# Changing a nanobody against a fungal PPPDE domain protein

The target was a PPPDE domain-containing protein from Aspergillaceae: MPTKAYIAVYIGDPVDFTKYRHTALFFEFPSYSLLMHITGAQGFFEFQKQEDYDPRNSRKLASLIKVDDISDSFTPTSIESIVSTTPIRNGRADRDWNCHNWVGEALNRLIEAGSLEFSKREAAVDKMIDICMEARHEE

The starting binder was a 114-residue nanobody: QVQLQESGGGLVQAGGSLRLSCAASGSDISNLFAGWYRQAPGKQREFVAISKETRTLYAGSVKGRFTISRDNAKNTVYLQMNSLEPEDTAVYYCNVIKGVDDYWGQGTQVTVSA

Predicted structure:
Amino acid sequence: MPTKAYIAVYIGDPVDFTKYRHTALFFEFPSYSLLMHITGAQGFFEFQKQEDYDPRNSRKLASLIKVDDISDSFTPTSIESIVSTTPIRNGRADRDWNCHNWVGEALNRLIEAGSLEFSKREAAVDKMIDICMEARHEE
Amino acid sequence: QVQLQESGGGLVQAGGSLRLSCAASGSDISNLFAGWYRQAPGKQREFVAISKETRTLYAGSVKGRFTISRDNAKNTVYLQMNSLEPEDTAVYYCNVIKGVDDYWGQGTQVTVSA
Repeated sequence: MPTKAYIAVYIGDPVDFTKYRHTALFFEFPSYSLLMHITGAQGFFEFQKQEDYDPRNSRKLASLIKVDDISDSFTPTSIESIVSTTPIRNGRADRDWNCHNWVGEALNRLIEAGSLEFSKREAAVDKMIDICMEARHEE
Repeated sequence: QVQLQESGGGLVQAGGSLRLSCAASGSDISNLFAGWYRQAPGKQREFVAISKETRTLYAGSVKGRFTISRDNAKNTVYLQMNSLEPEDTAVYYCNVIKGVDDYWGQGTQVTVSA
């Protein structure tokens, strides 16, 4: 049974502006599911995971974007290890870096491991960007 | 699930101090991000301070004047505000992050007169 990989996009809070939209990676393994993302504030991000959490139950979900299926030759532990070790950029030079960048980089690391195709990652990230941009722009 | 109740706002003269409290219920916030934001009339809500366990970060405009702290036994986070200036006038909001969700209180008004 392959793993199903998704990007989850959440509406912004306190106001649904583009800069407040949040993204996470969601994996459905055969026996459990896993959400992985970074949370906190600019310069103060930390990695977080939630097992057996389903984004579809959230009132704040804007979209659940299918990335691809990952072969079951890649174990849940190996997928989690690749994603959770994705670098977090909390430096003062990284003021524009956020959860969307982290999601994109984590998907790139899955490509490097051979678990995900480049074209699937590109399509999912393009859609993620489009959905985030549907929110209002802050002036 | 998480309910937040701010208190401690009021009117104070410039140079004065206030201590804001944010009492949480519905979940233990000891290991969660908890912070303070503020919003002046006609402006966007802006970051003030955040804590996670022993770590903290402050906005540059309040560093050295404001201190975030916690009392985990009371499930409460505080903001000590010293050397207040009229520019600190705003509604102050407590924020807690649990998973993908942000939780906010109703806010408490702080007014600093010249």

Residues are numbered sequentially along each chain, with no antibody numbering scheme. The site spanned a target loop from Gly40 to Phe44, strand residues including Tyr10, His37, Thr39 and Glu46, and other loop residues such as Asp13, Pro14 and Lys60. The nanobody met it with all three binding loops, or CDRs, and part of its framework.

Every structure and outcome here was computed, and none was confirmed by experiment. Each step changed the reference, meaning the best design so far, and was compared with it.

## Step 1: E53D

Under E53D, the predicted interface became stronger, and this variant became the reference.

The binder's Glu53, in CDR2, had no steady target contact. The shorter Asp53 sat near the target's Glu46, a pairing of like charges that hardly explains a gain. Elsewhere, the binder's Gln44 gained a hydrogen bond to the target's Lys19, and its Lys52 began packing against Glu46, so the benefit may have been indirect.

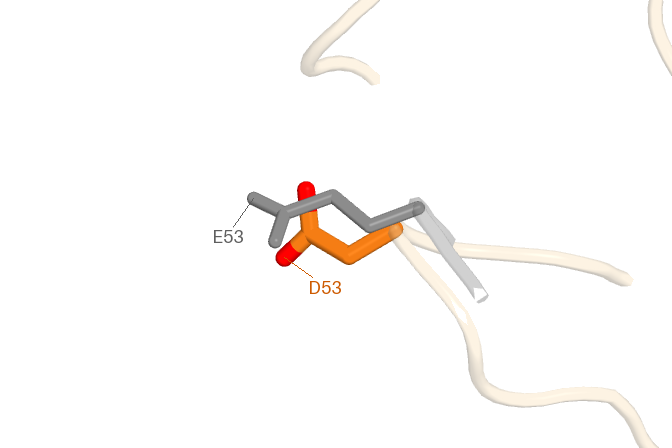
E53D, with no target residue near enough to draw; close-ups show the old side chain in gray, the new one in orange and target residues in blue. Dashes in these pictures mark polar contacts in a single prediction; the text follows the consensus of the predictions, so the two can differ.

## Step 2: F33R and D102Y

Next to the reference, the variant with F33R and D102Y was predicted to bind far worse.

The binder's Phe33, in CDR1, had packed against the target's Thr39, Gly40, Phe44 and Glu46, while Asp102 in CDR3 had sat near the target's similarly charged Asp13. The variant had no reliable pose. Putting a charge into a packed aromatic position is a plausible cause, but the two changes could not be separated.

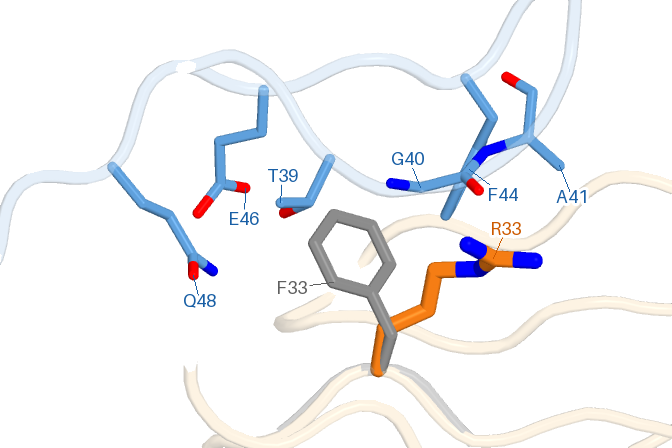
F33R overlaid on the earlier design's pose, with the target's Thr39, Gly40, Phe44 and Glu46.

## Step 3: I50F

For the I50F variant, predicted affinity declined sharply.

Ile50, in the binder's CDR2, had rested against the target's Gly40 and Phe44. With phenylalanine there, the complex could not be modelled confidently. Both side chains are hydrophobic, so the trouble was probably shape: a broad, rigid ring may not fit where a branched chain did.

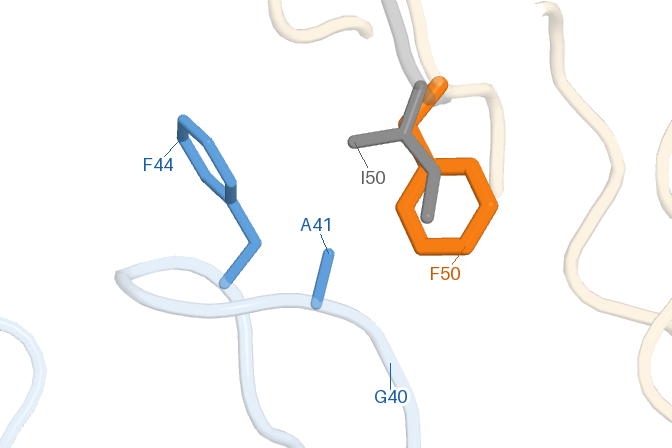
I50F with the target's Gly40, Ala41 and Phe44.

## Step 4: L57W

As I read the prediction, L57W was a large loss for binding.

The binder's Leu57, also in CDR2, had lain against the target's Gly43 and Phe44. The tryptophan variant found no dependable placement. Glycine lets a neighbor come right up to the backbone, which may have left little room for so large a ring.

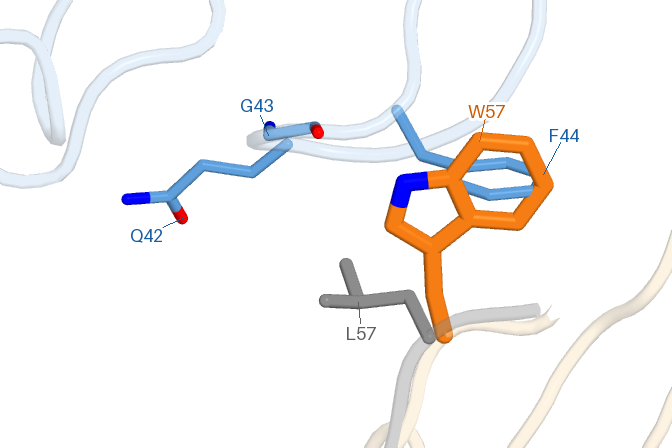
L57W overlaid on the earlier design's pose, with the target's Gln42, Gly43 and Phe44.

## Step 5: T54G and D102K

Once T54G and D102K were introduced, the nanobody became a tighter binder in the prediction. Both changes were carried forward.

Binder position 54, in CDR2, had no steady target contact before or after. In CDR3, Lys102 only grazed the target's Asp13 and Lys60, but it ended the like-charge pairing with Asp13. That relief may have helped, though a more flexible backbone at Gly54 could have too. The gain came despite the binder's Gln44 losing its hydrogen bond to the target's Lys19.

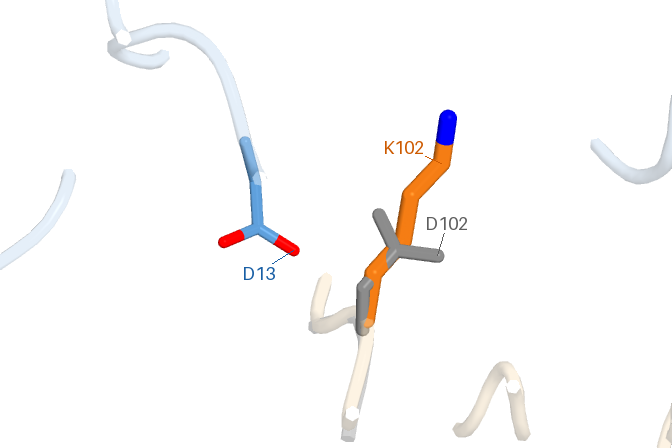
D102K with the target's Asp13.

## Step 6: Y58D

Binding-wise, the Y58D variant was predicted to be improved, and it became the reference.

Neither tyrosine nor aspartate at this CDR2 position touched the target consistently. The contacts do not explain the result.

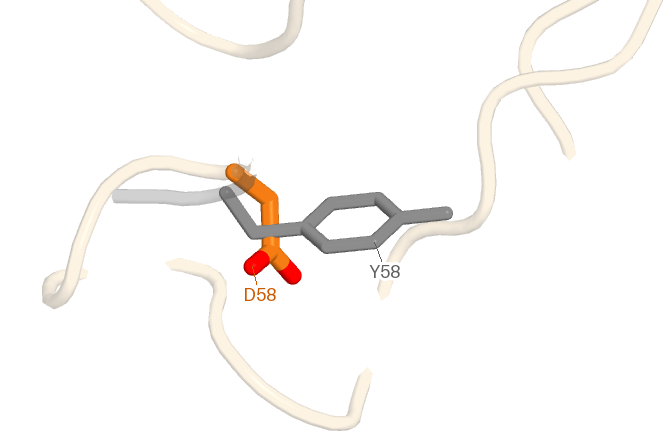
Y58D, with no target residue near enough to draw.

## Step 7: F33A and T56S

Under F33A and T56S, the predicted interface became much weaker.

Alanine removed the binder's CDR1 ring that had covered the target's Thr39, Gly40, Phe44 and Glu46. Serine trimmed Thr56, a CDR2 residue that had only brushed Phe44. No trustworthy pose emerged. The missing ring is the likelier cause, though this pair did not isolate it.

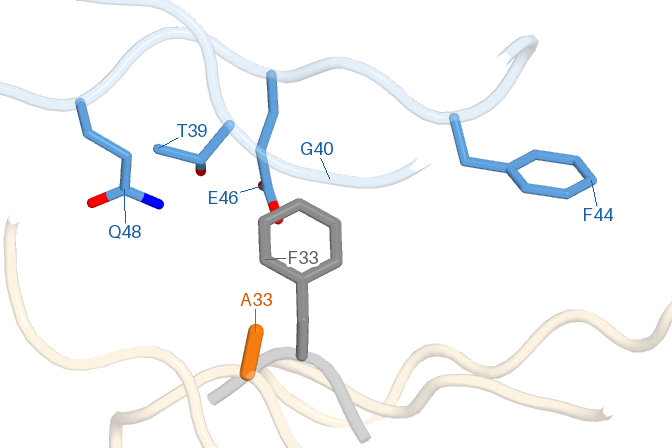
F33A with the target's Thr39, Gly40, Phe44, Glu46 and Gln48.

## Step 8: G99D

Next to the reference, the G99D variant bound far worse in the prediction.

Gly99, in the binder's CDR3, had lightly touched the target's His37, Thr39, Gln48 and Gln50. Asp99 packed against Gln50, but that closer contact did not pay off. The loop may need glycine's backbone freedom, or this neutral stretch of strand may be a poor home for a charge.

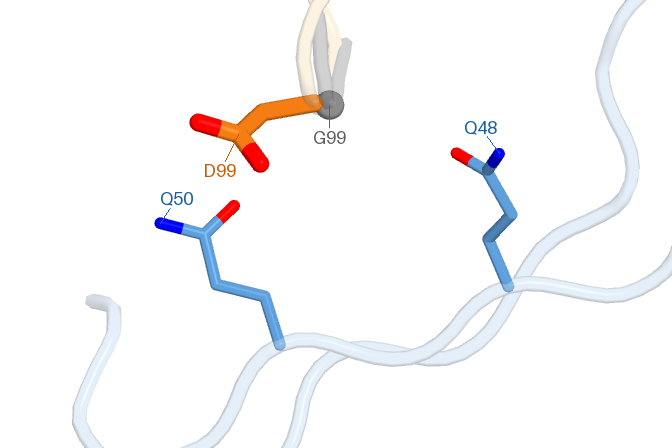
G99D with the target's Gln48 and Gln50.

## Step 9: R55W

For the R55W variant, computed affinity fell steeply.

The binder's Arg55, in CDR2, had packed against the target's Phe44 and formed a salt bridge with Glu46. The tryptophan variant could not be docked with confidence. A stiff, neutral ring presumably could not stand in for a long, flexible chain with a positive tip.

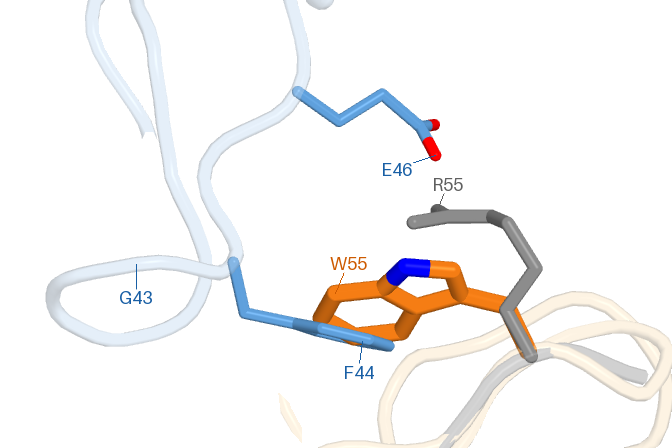
R55W overlaid on the earlier design's pose, with the target's Gly43, Phe44 and Glu46.

## Step 10: R55K

The way I see it, R55K was a non-event for predicted binding, so Arg55 stayed.

The binder's Lys55 still packed against the target's Phe44 but lost the salt bridge to Glu46, and Lys52 stopped packing against that glutamate. This particular bridge therefore seemed dispensable, at least while position 55 remained long, flexible and positive.

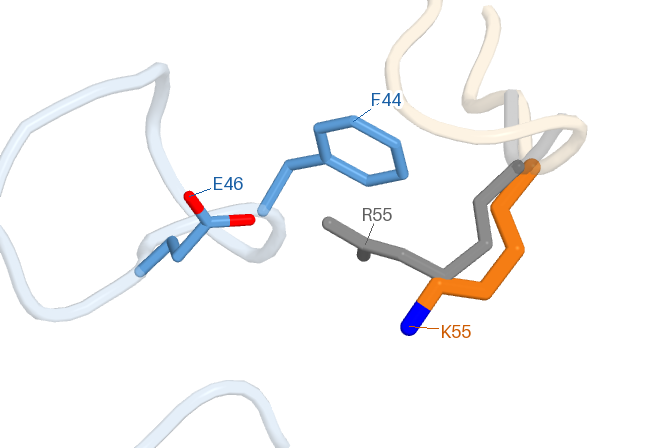
R55K with the target's Phe44 and Glu46.

## Step 11: F33L

Once F33L was introduced, the nanobody was predicted to be a much weaker binder.

Leu33 kept the CDR1 contacts with the target's Thr39, Phe44 and Glu46 but lost Gly40. The binder's Asp53 also no longer sat near Glu46. This lone change suggests that being hydrophobic was not enough, and that the flat ring's reach across to Gly40 mattered.

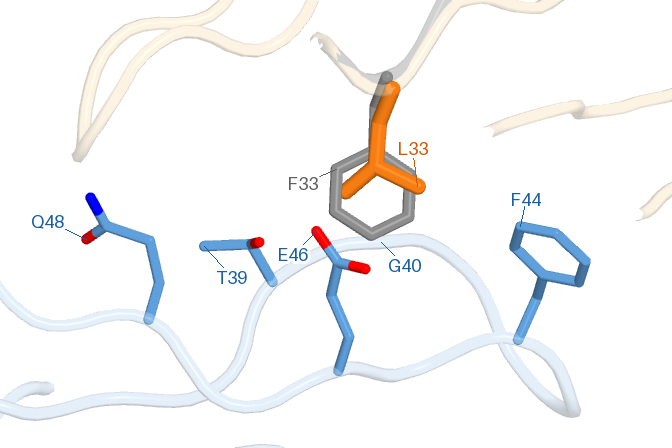
F33L with the target's Thr39, Gly40, Phe44, Glu46 and Gln48.

## Step 12: V100H

Binding-wise, the V100H variant was predicted to be badly impaired.

Val100, in the binder's CDR3, had packed against the target's Tyr10 and His37. Histidine kept Tyr10, gave up His37, and both packed against and hydrogen-bonded to the target's Tyr53. The new bond apparently could not make up for the fit of a compact, nonpolar side chain.

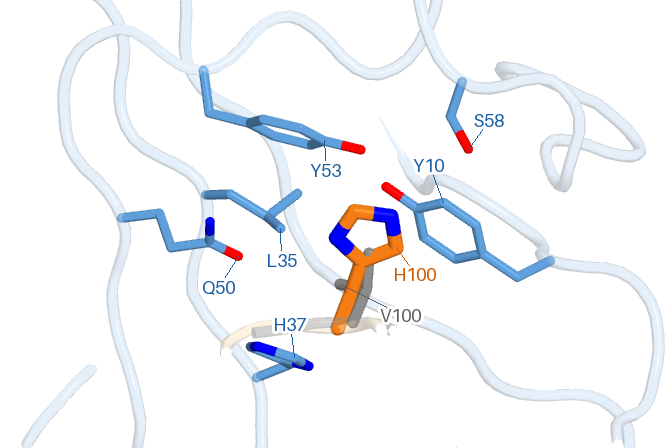
V100H with target residues including Tyr10, Leu35, His37 and Tyr53.

## Step 13: T56Y and K102R

Under T56Y and K102R, the predicted interface was neither stronger nor weaker, and neither change was kept.

In the binder's CDR2, Tyr56 skimmed the target's Phe44 just as threonine had. In CDR3, Arg102 traded lysine's faint contacts for a hydrogen bond to the backbone of the target's Gly40. Meanwhile, the binder's Lys52 stopped packing against Phe44. These effects may have cancelled, or each may have been small.

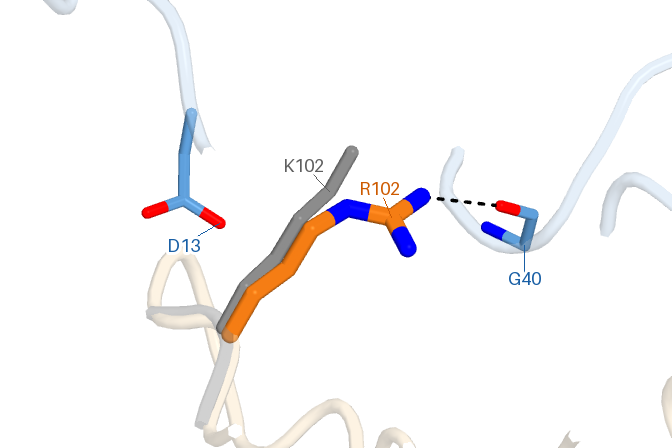
K102R with the target's Asp13 and Gly40.

## Step 14: S51I and D53F

Next to the reference, the variant with S51I and D53F was expected to bind far worse.

Both changes put hydrophobic bulk into the binder's CDR2. Ile51, like serine, made only glancing contact with the target's Phe44. Phe53 removed the like charge near the target's Glu46 but found no steady contact. Between them, Lys52 lost its packing against Phe44, perhaps because one or both neighbors reshaped the loop.

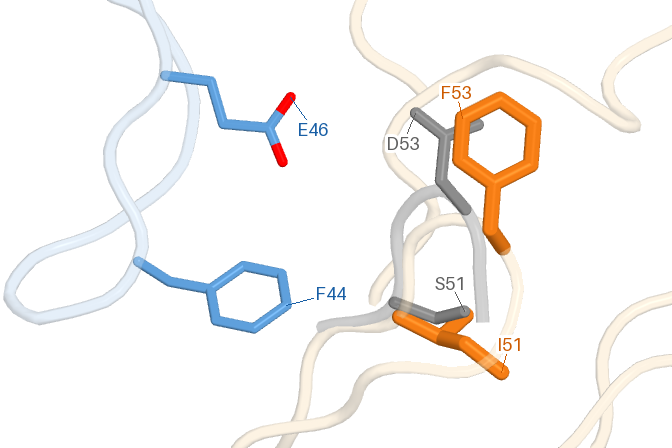
S51I and D53F with the target's Phe44 and Glu46.

## Step 15: R55Y and G99K

For the variant with R55Y and G99K, predicted affinity dropped heavily.

Tyrosine replaced the binder's CDR2 arginine that had engaged the target's Phe44 and Glu46, while lysine filled the CDR3 glycine position beside the target's strands. The pose became too uncertain to read contacts from. Either change could have been responsible, given the earlier R55W and G99D results.

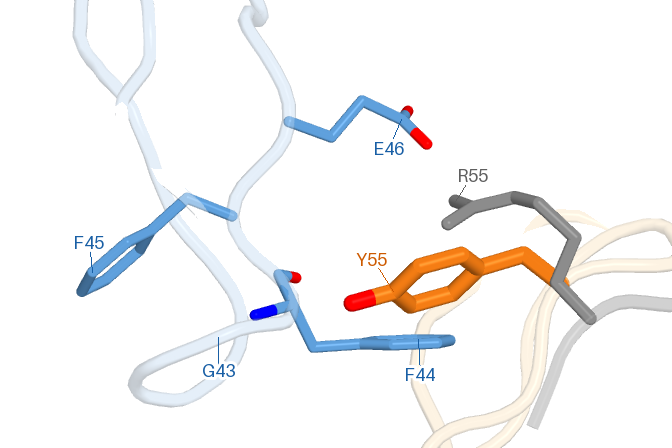
R55Y overlaid on the earlier design's pose, with the target's Gly43, Phe44, Phe45 and Glu46.

## Step 16: R55P

To my eye, R55P was a major loss for predicted binding.

Proline has neither the reach nor the charge that the binder's Arg55 brought to the target's Phe44 and Glu46, and it restricts the backbone. Any of these could explain why the variant had no convincing pose.

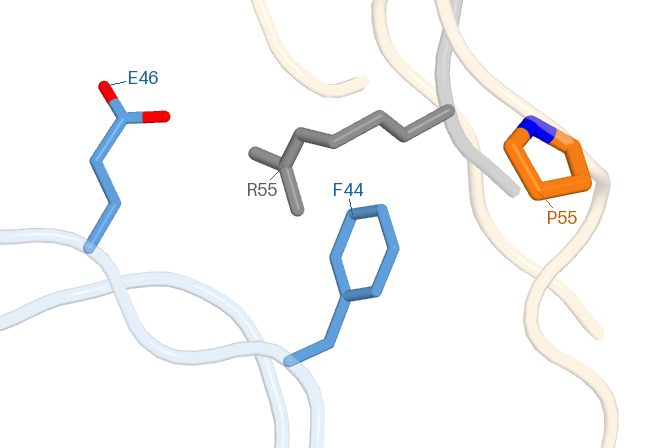
R55P overlaid on the earlier design's pose, with the target's Phe44 and Glu46.

## What this target wants

The best design carried E53D, T54G, Y58D and D102K: QVQLQESGGGLVQAGGSLRLSCAASGSDISNLFAGWYRQAPGKQREFVAISKDGRTLDAGSVKGRFTISRDNAKNTVYLQMNSLEPEDTAVYYCNVIKGVDKYWGQGTQVTVSA

Its interface was modelled with confidence, and it was predicted to bind far better than the start.

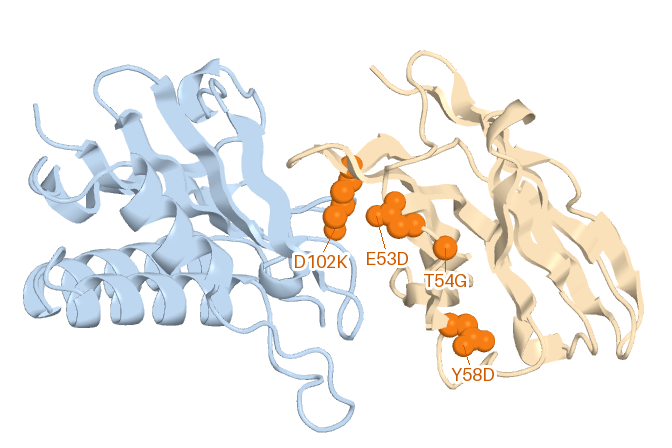
The final complex, with the target in pale blue, the binder in pale orange and the side chains that differ from the start as orange spheres.

The predictions favored a close fit around the target's Gly40 to Phe44 loop: a phenylalanine ring at binder position 33, and the midsized aliphatic chains of Ile50 and Leu57. Position 55 did best with a long, positive side chain, either arginine or lysine. Along the target's strands, the predictions preferred glycine at binder position 99 and a compact valine at 100.

Other binder contacts were never varied, so their needs are less certain. In the final model, Lys52 formed a salt bridge with the target's Glu46, and Ile97 packed against Thr39 and Gly40. From the framework, Arg45 and Trp104 met the target's Pro14, Phe47 met Ala41, and Gln44 hydrogen-bonded to Lys19 and Glu138.

The gains came at the margins. The predictions favored aspartate at binder positions 53 and 58, and Gly54 together with a positive residue at 102, near the target's Asp13. They argued against a smaller side chain at 33, aromatic rings at 50, 55 or 57, proline at 55, a charge at 99 and histidine at 100, even where a change brought a new contact.